The target is a DUF5666 domain-containing protein from Pseudomonadota, possibly a single domain of it: MSNRLTMGVALAMVVGLALHTSAGFGQNVIEGTVAGTKLTRCTFKPGGCEGTLILETQGEGKIARITINVPLGTPIKKGDEDVYLPTLNGKAVSIVHITERGEKIAKSIEVRTVKP

The starting binder is a nanobody: QVQLQESGGGLVQAGGSLRLSCAASGRIFDIDYIGWFRQAPGKEREFVATIDWSSGKTYYTDSVKGRFTISRDNAKNTVYLQMNSLKPDDTAVYYCAALNGPPGLIGKAIFYQYWGQGTQVTVSS

Predicted structure:
Amino acid sequence: MSNRLTMGVALAMVVGLALHTSAGFGQNVIEGTVAGTKLTRCTFKPGGCEGTLILETQGEGKIARITINVPLGTPIKKGDEDVYLPTLNGKAVSIVHITERGEKIAKSIEVRTVKP
Amino acid sequence: QVQLQESGGGLVQAGGSLRLSCAASGRIFDIDYIGWFRQAPGKEREFVATIDWSSGKTYYTDSVKGRFTISRDNAKNTVYLQMNSLKPDDTAVYYCAALNGPPGLIGKAIFYQYWGQGTQVTVSS
């Protein structure tokens, strides 16, 4: 079962579980649909684009838009395939992130096959 | 979210002209470049031209300079590609594309976040 609960409801509620993981910076997992990306620099390597993304989430019956910084080198996966940040527009994703100085910073991004 | 819709493709004789249009809608405030790529059968999608939405500065691939002109109409949120002196080698599906990013990325299709459906241009000899 857990897959859809993990993606939509349980994973959002399990943000506290991500807080128990390792870094001590309140690492969290959040899911949503990418509403936009902005690129600041790209190279031709996996994780080779940096910039920001806007994530639309549904929590507590509301739609929220969250800006997440995506540093160069952040792993972005679709299954076994590495993909570039600009390909994420319109995609459902799961993002592991931390908060540093009030900014959300992606640690990894996974493209999901089912939208929330 | 940005939607792009191309129009104006068709069949034309070599030496002729066509004007393509790309109507943009949605959250276009953040878009830095809107331009055109083309894909001939069996080839990769290649850069044709783009325009800096805010400044109006234009960029072209070498093979179209002097023949193609990109322009914009900000009131209509529309970009135009005037194609003159068409050659059979210009035959391709032409795609409108938009980039939110720096100018160094304008030449590579992989970096563009938004794409139209494409419009066929066929130049007969």

Residues are numbered sequentially along each chain, not by an antibody scheme. The structures and binding outcomes here are all predictions, with no experimental measurements behind them.

The site centres on the target's strand residues V34 to T40. It also takes in C42, C49, R65 and G90 in strands, T43, F44, Y84 and N89 in loops, and P86 in a helix.

The binder engages it mainly through CDR3. Binder N100, Q113 and Y114 make hydrogen bonds with target T37, L39 and N89. Binder P102 and L105 rest against target L39, while binder K108, I110 and F111 cover the aromatic pair F44 and Y84. Each trial is built on, and compared with, the best design so far, called the template.

Trial 1 makes two CDR3 changes, L105F and I110M, and the variant's predicted affinity sinks far below the template's. In the template, L105 lies against target L39 and C42, and I110 against target Y84. The variant cannot be placed reliably on the target, so its contacts are unknown. Both changes keep hydrophobic character but alter shape, and either could be responsible.

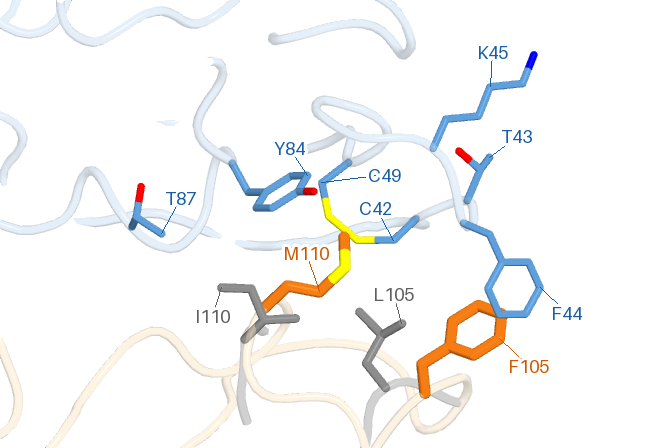
Changes L105F and I110M near target C42, F44 and Y84, with old side chains in gray, new ones in orange and target residues in blue. Each close-up shows one of several predicted models, with close polar atoms joined by dashes; the description keeps to bonds found in a majority of the models.

Trial 2 evaluates G101Y with K108Y, both in CDR3, and this binder is predicted to bind far more weakly than the template. G101 only grazes target L39, while K108 leans on target F44. With two tyrosines in their place, no dependable complex emerges. A large ring may be hard to fit where glycine had no side chain, but the pair cannot establish that.

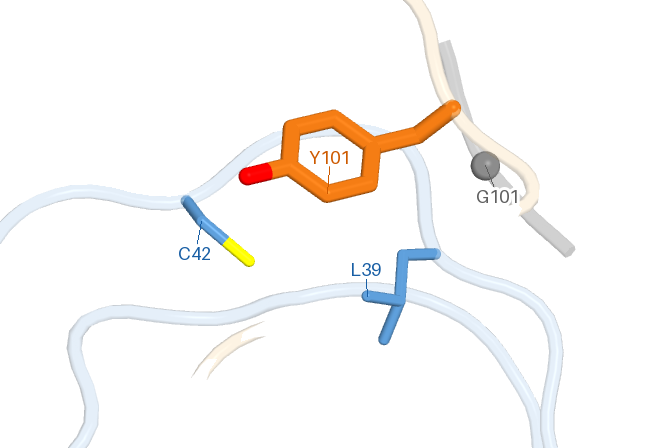
Change G101Y, with target L39 and C42.

In trial 3, introducing N100Y and P102A into CDR3 decreases the computed affinity. Y100 keeps asparagine's contact with target K38 and its backbone hydrogen bond with L39, but loses the hydrogen bond to the backbone of T37. A102 still meets target T40 and gains a backbone hydrogen bond with L39, yet gives up proline's packing against that leucine. Either loss might explain the decline.

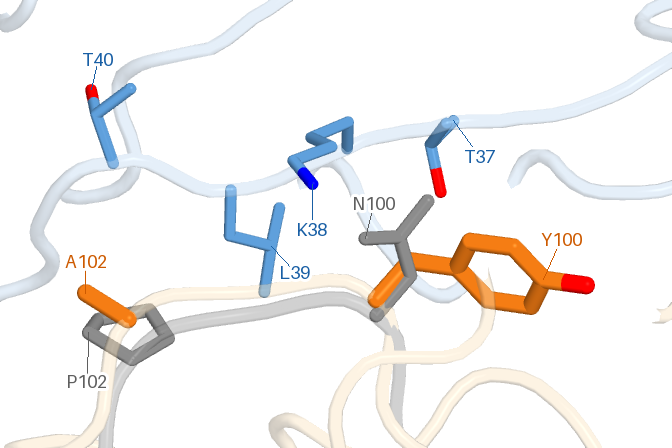
Changes N100Y and P102A, with target T37, K38, L39 and T40.

Trial 4 sets K108H against the template, and the prediction comes out better. Both lysine and histidine lie against target F44, so the contact partner stays the same. A compact, mostly uncharged ring plausibly suits that aromatic surface better than a flexible, charged chain. K108H is carried forward in the new template.

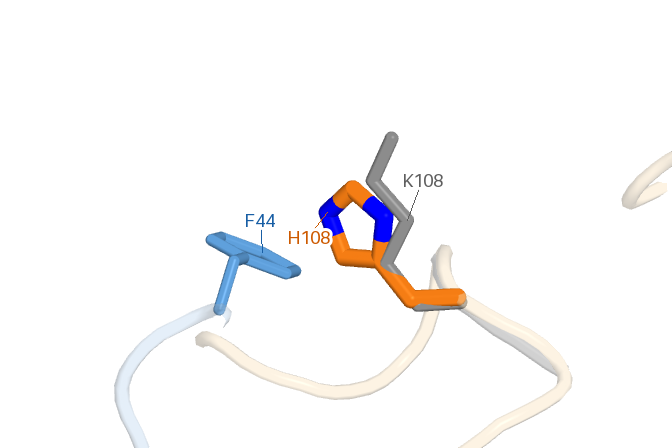
Change K108H, with target F44.

In trial 5, the P102E variant is modelled as a far worse binder than the template. Like alanine before it, glutamate keeps the contact with target T40 and makes a backbone hydrogen bond with L39, but loses the packing against L39. Elsewhere, binder Q1 reaches target A35 and binder D32 forms a salt bridge with target K38. These gains apparently cannot replace proline, whose ring offers a nonpolar surface and restrains the loop.

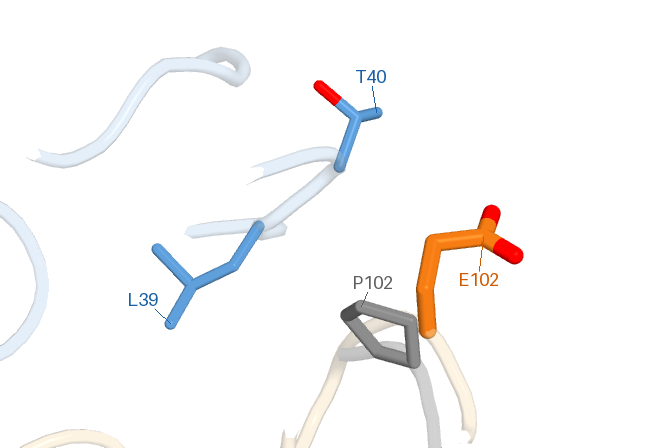
Change P102E, with target L39 and T40.

Should the binder carry L99F, as in trial 6, its affinity is expected to fall. L99 in CDR3 hardly reaches target L39, whereas F99 sits against it. Binder F111 also gains contact with L39, binder R27 meets target R65, and the salt bridge from D32 to K38 appears. However, binder L105 loses its hold on L39. The larger ring may rearrange a fit that was already favourable, so added contacts need not mean better binding.

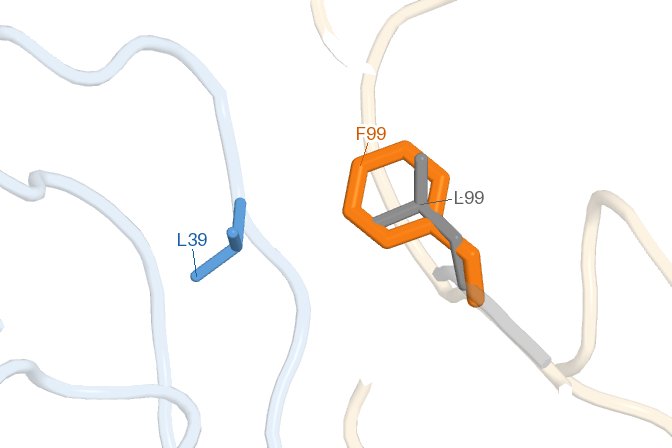
Change L99F, with target L39.

Trial 7 makes G101K, and the predicted affinity drops far below the template's. The glycine's light touch on target L39 gives way to a complex too uncertain to interpret. Because this change comes alone, the position itself evidently matters. There may be no room for a side chain, or the loop may need backbone angles that glycine adopts most easily.

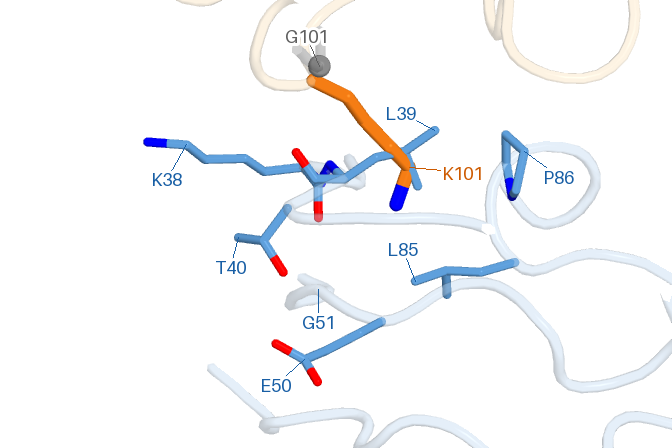
Change G101K, overlaid on the template's pose, with target K38, L39, T40 and E50.

Trial 8 evaluates G101L with F111W, and this binder is computed to bind far more weakly than the template. F111 normally nestles among target C42, F44, C49 and Y84, but the variant finds no credible placement. Given trial 7, losing the glycine could be enough, so this says little about tryptophan.

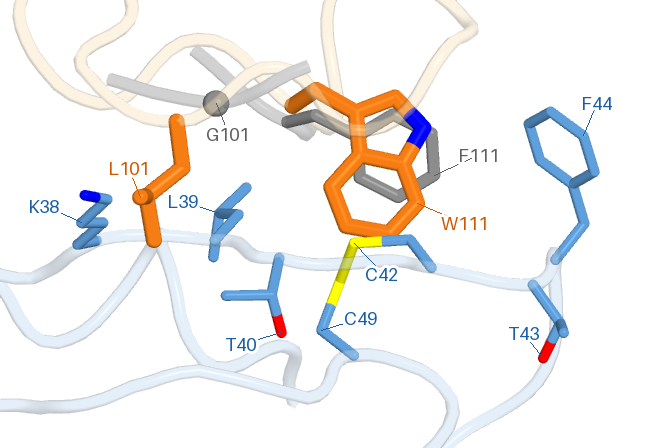
Changes G101L and F111W, overlaid on the template's pose, with target L39, C42, F44 and C49.

In trial 9, introducing N100D leaves the predicted affinity about unchanged. Aspartate keeps the contact with target K38 and the backbone hydrogen bond with L39. Lacking asparagine's side-chain hydrogen donor, it loses the bond to the T37 backbone, but its negative charge forms a salt bridge with K38. The exchange seems roughly even, and the template keeps N100.

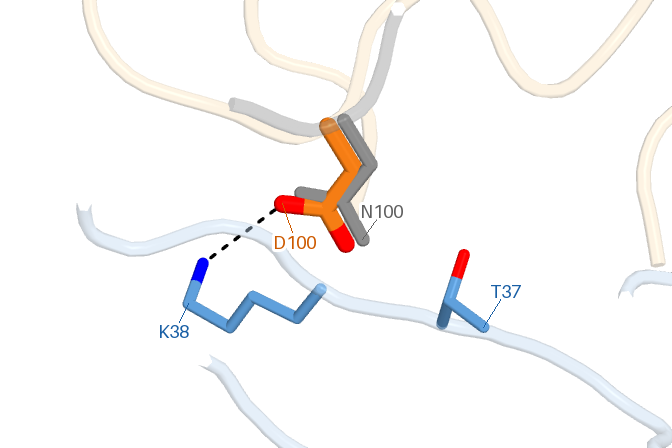
Change N100D, with target T37 and K38.

Trial 10 sets L105F and H108T against the template, and the prediction comes out far worse. Leucine's contacts with target L39 and C42 and histidine's with F44 are both at stake, and the variant yields no trustworthy structure to inspect. L105F recurs from trial 1, which makes it a suspect, though removing the ring beside F44 could also cost binding.

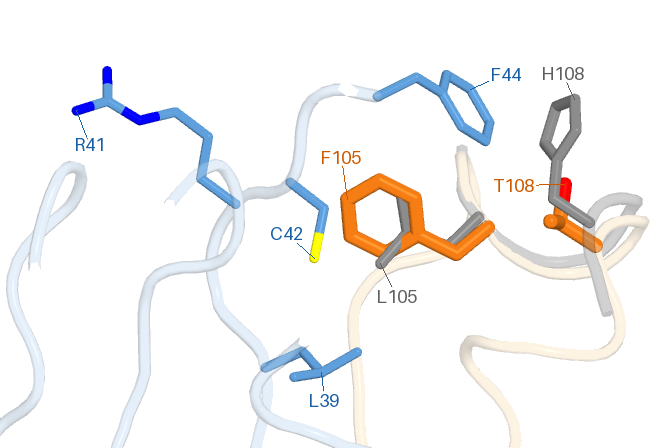
Changes L105F and H108T, with target L39, R41, C42 and F44.

In trial 11, the variant with F111W and Y114L is modelled as a better binder than the template. W111 keeps phenylalanine's contacts with target C42, F44, C49 and Y84 and extends to T43. L114 loses tyrosine's hydrogen bond with target N89 and only brushes it, while binder D32 gains the salt bridge with target K38. The broader ring may fill this largely nonpolar patch more fully, but the effects are not separated. Both changes enter the template.

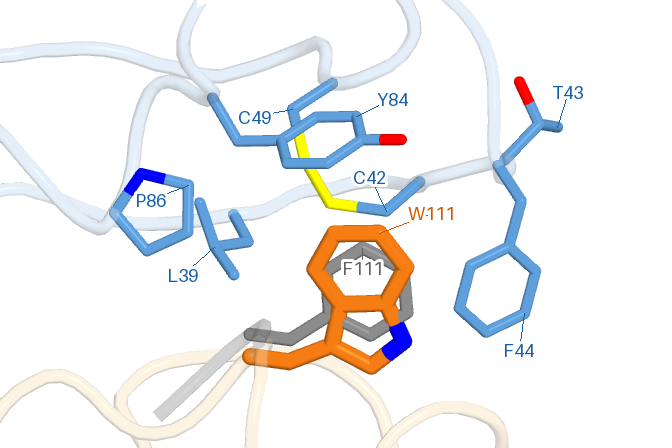
Change F111W, with target C42, T43, F44, C49 and Y84.

Should the binder carry L105F and L114Y, as in trial 12, its affinity is expected to fall steeply. The bound arrangement is too uncertain to show whether F105 meets target L39 and C42, or whether Y114 regains N89. Tyrosine served at 114 in earlier templates, so suspicion again falls on F105. Its rigid ring may not fit where leucine does, although it is never tested alone.

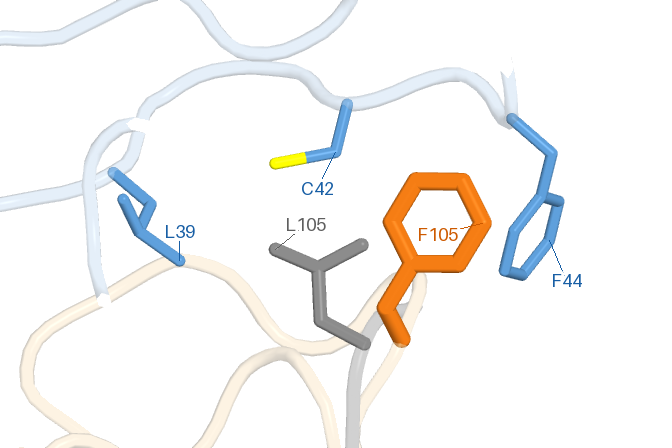
Change L105F, with target L39, C42 and F44.

Trial 13 combines F29S with L114Y, and the predicted affinity rises above the template's. Y114 recovers its hydrogen bond and close contact with target N89, a polar partner that suits a hydroxyl-bearing ring. Position 29, in CDR1, makes no lasting target contact as either phenylalanine or serine, so contacts cannot explain any part it plays. The restored tyrosine is a plausible contributor, but neither change is isolated. Both are carried forward.

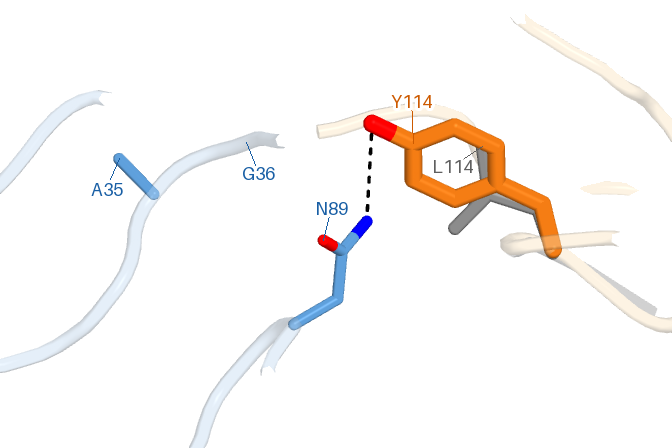
Change L114Y, with target A35, G36 and N89.

Trial 14 evaluates G101L alone, and this binder is predicted to bind far more weakly than the template. Although glycine sits at the edge of target L39, a hydrophobic replacement gives no convincing complex. Leucine thus fares like lysine, suggesting a problem of space or backbone shape rather than charge.

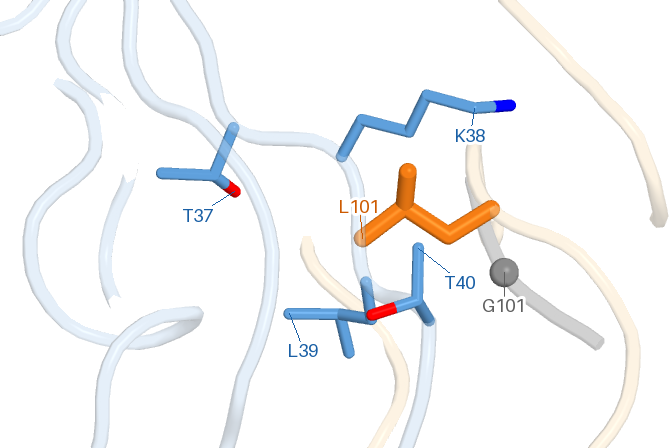
Change G101L, overlaid on the template's pose, with target T37, K38, L39 and T40.

In trial 15, introducing G101S and Q113L greatly decreases the computed affinity. Binder Q113 hydrogen bonds to both the side chain and backbone of target T37 and rests against P86 and N89. Leucine's side chain cannot form such bonds, and even a small serine may disturb position 101. With no reliable model of the complex, the blame cannot be divided.

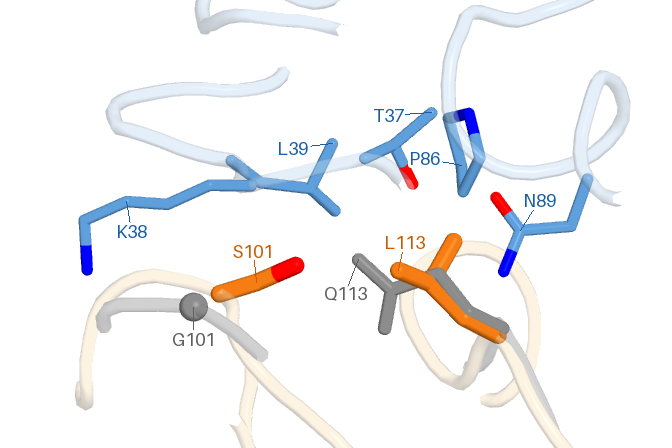
Changes G101S and Q113L, overlaid on the template's pose, with target T37, L39, P86 and N89.

The best design is the template from trial 13, which differs from the start by F29S, K108H and F111W. It has a confidently modelled interface and is predicted to bind far better than the starting nanobody.

Its sequence is: QVQLQESGGGLVQAGGSLRLSCAASGRISDIDYIGWFRQAPGKEREFVATIDWSSGKTYYTDSVKGRFTISRDNAKNTVYLQMNSLKPDDTAVYYCAALNGPPGLIGHAIWYQYWGQGTQVTVSS

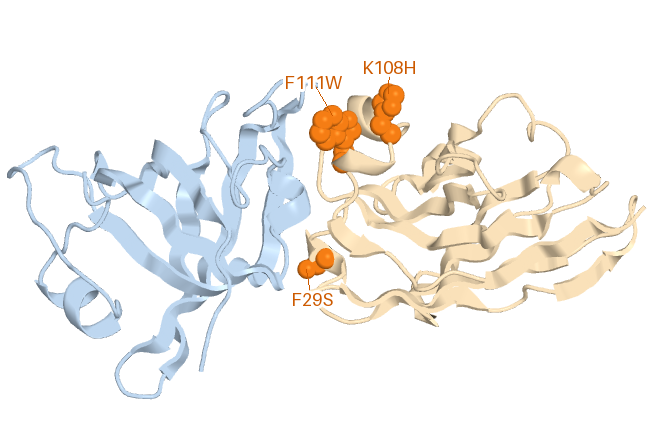
The final complex, with the target in pale blue, the binder in pale orange and the side chains that differ from the start as orange spheres.

For this target, the predictions favor a CDR3 that combines hydrogen bonding along a strand with a close fit over the neighbouring nonpolar patch. On the polar side, that means asparagine or aspartate at binder position 100 beside target K38 and L39, glutamine at 113 for T37, and probably tyrosine at 114 for N89. On the nonpolar side, the preferred design has histidine at 108 against target F44, isoleucine at 110 against Y84, and tryptophan at 111 across C42, T43, F44, C49 and Y84. Of these three, only the histidine's benefit is shown in isolation.

Around target L39, the predictions favor keeping binder L99, G101, P102 and L105. Avoid giving position 101 a side chain, replacing the proline, or putting phenylalanine at 99 and probably at 105, even when the change promises extra contacts.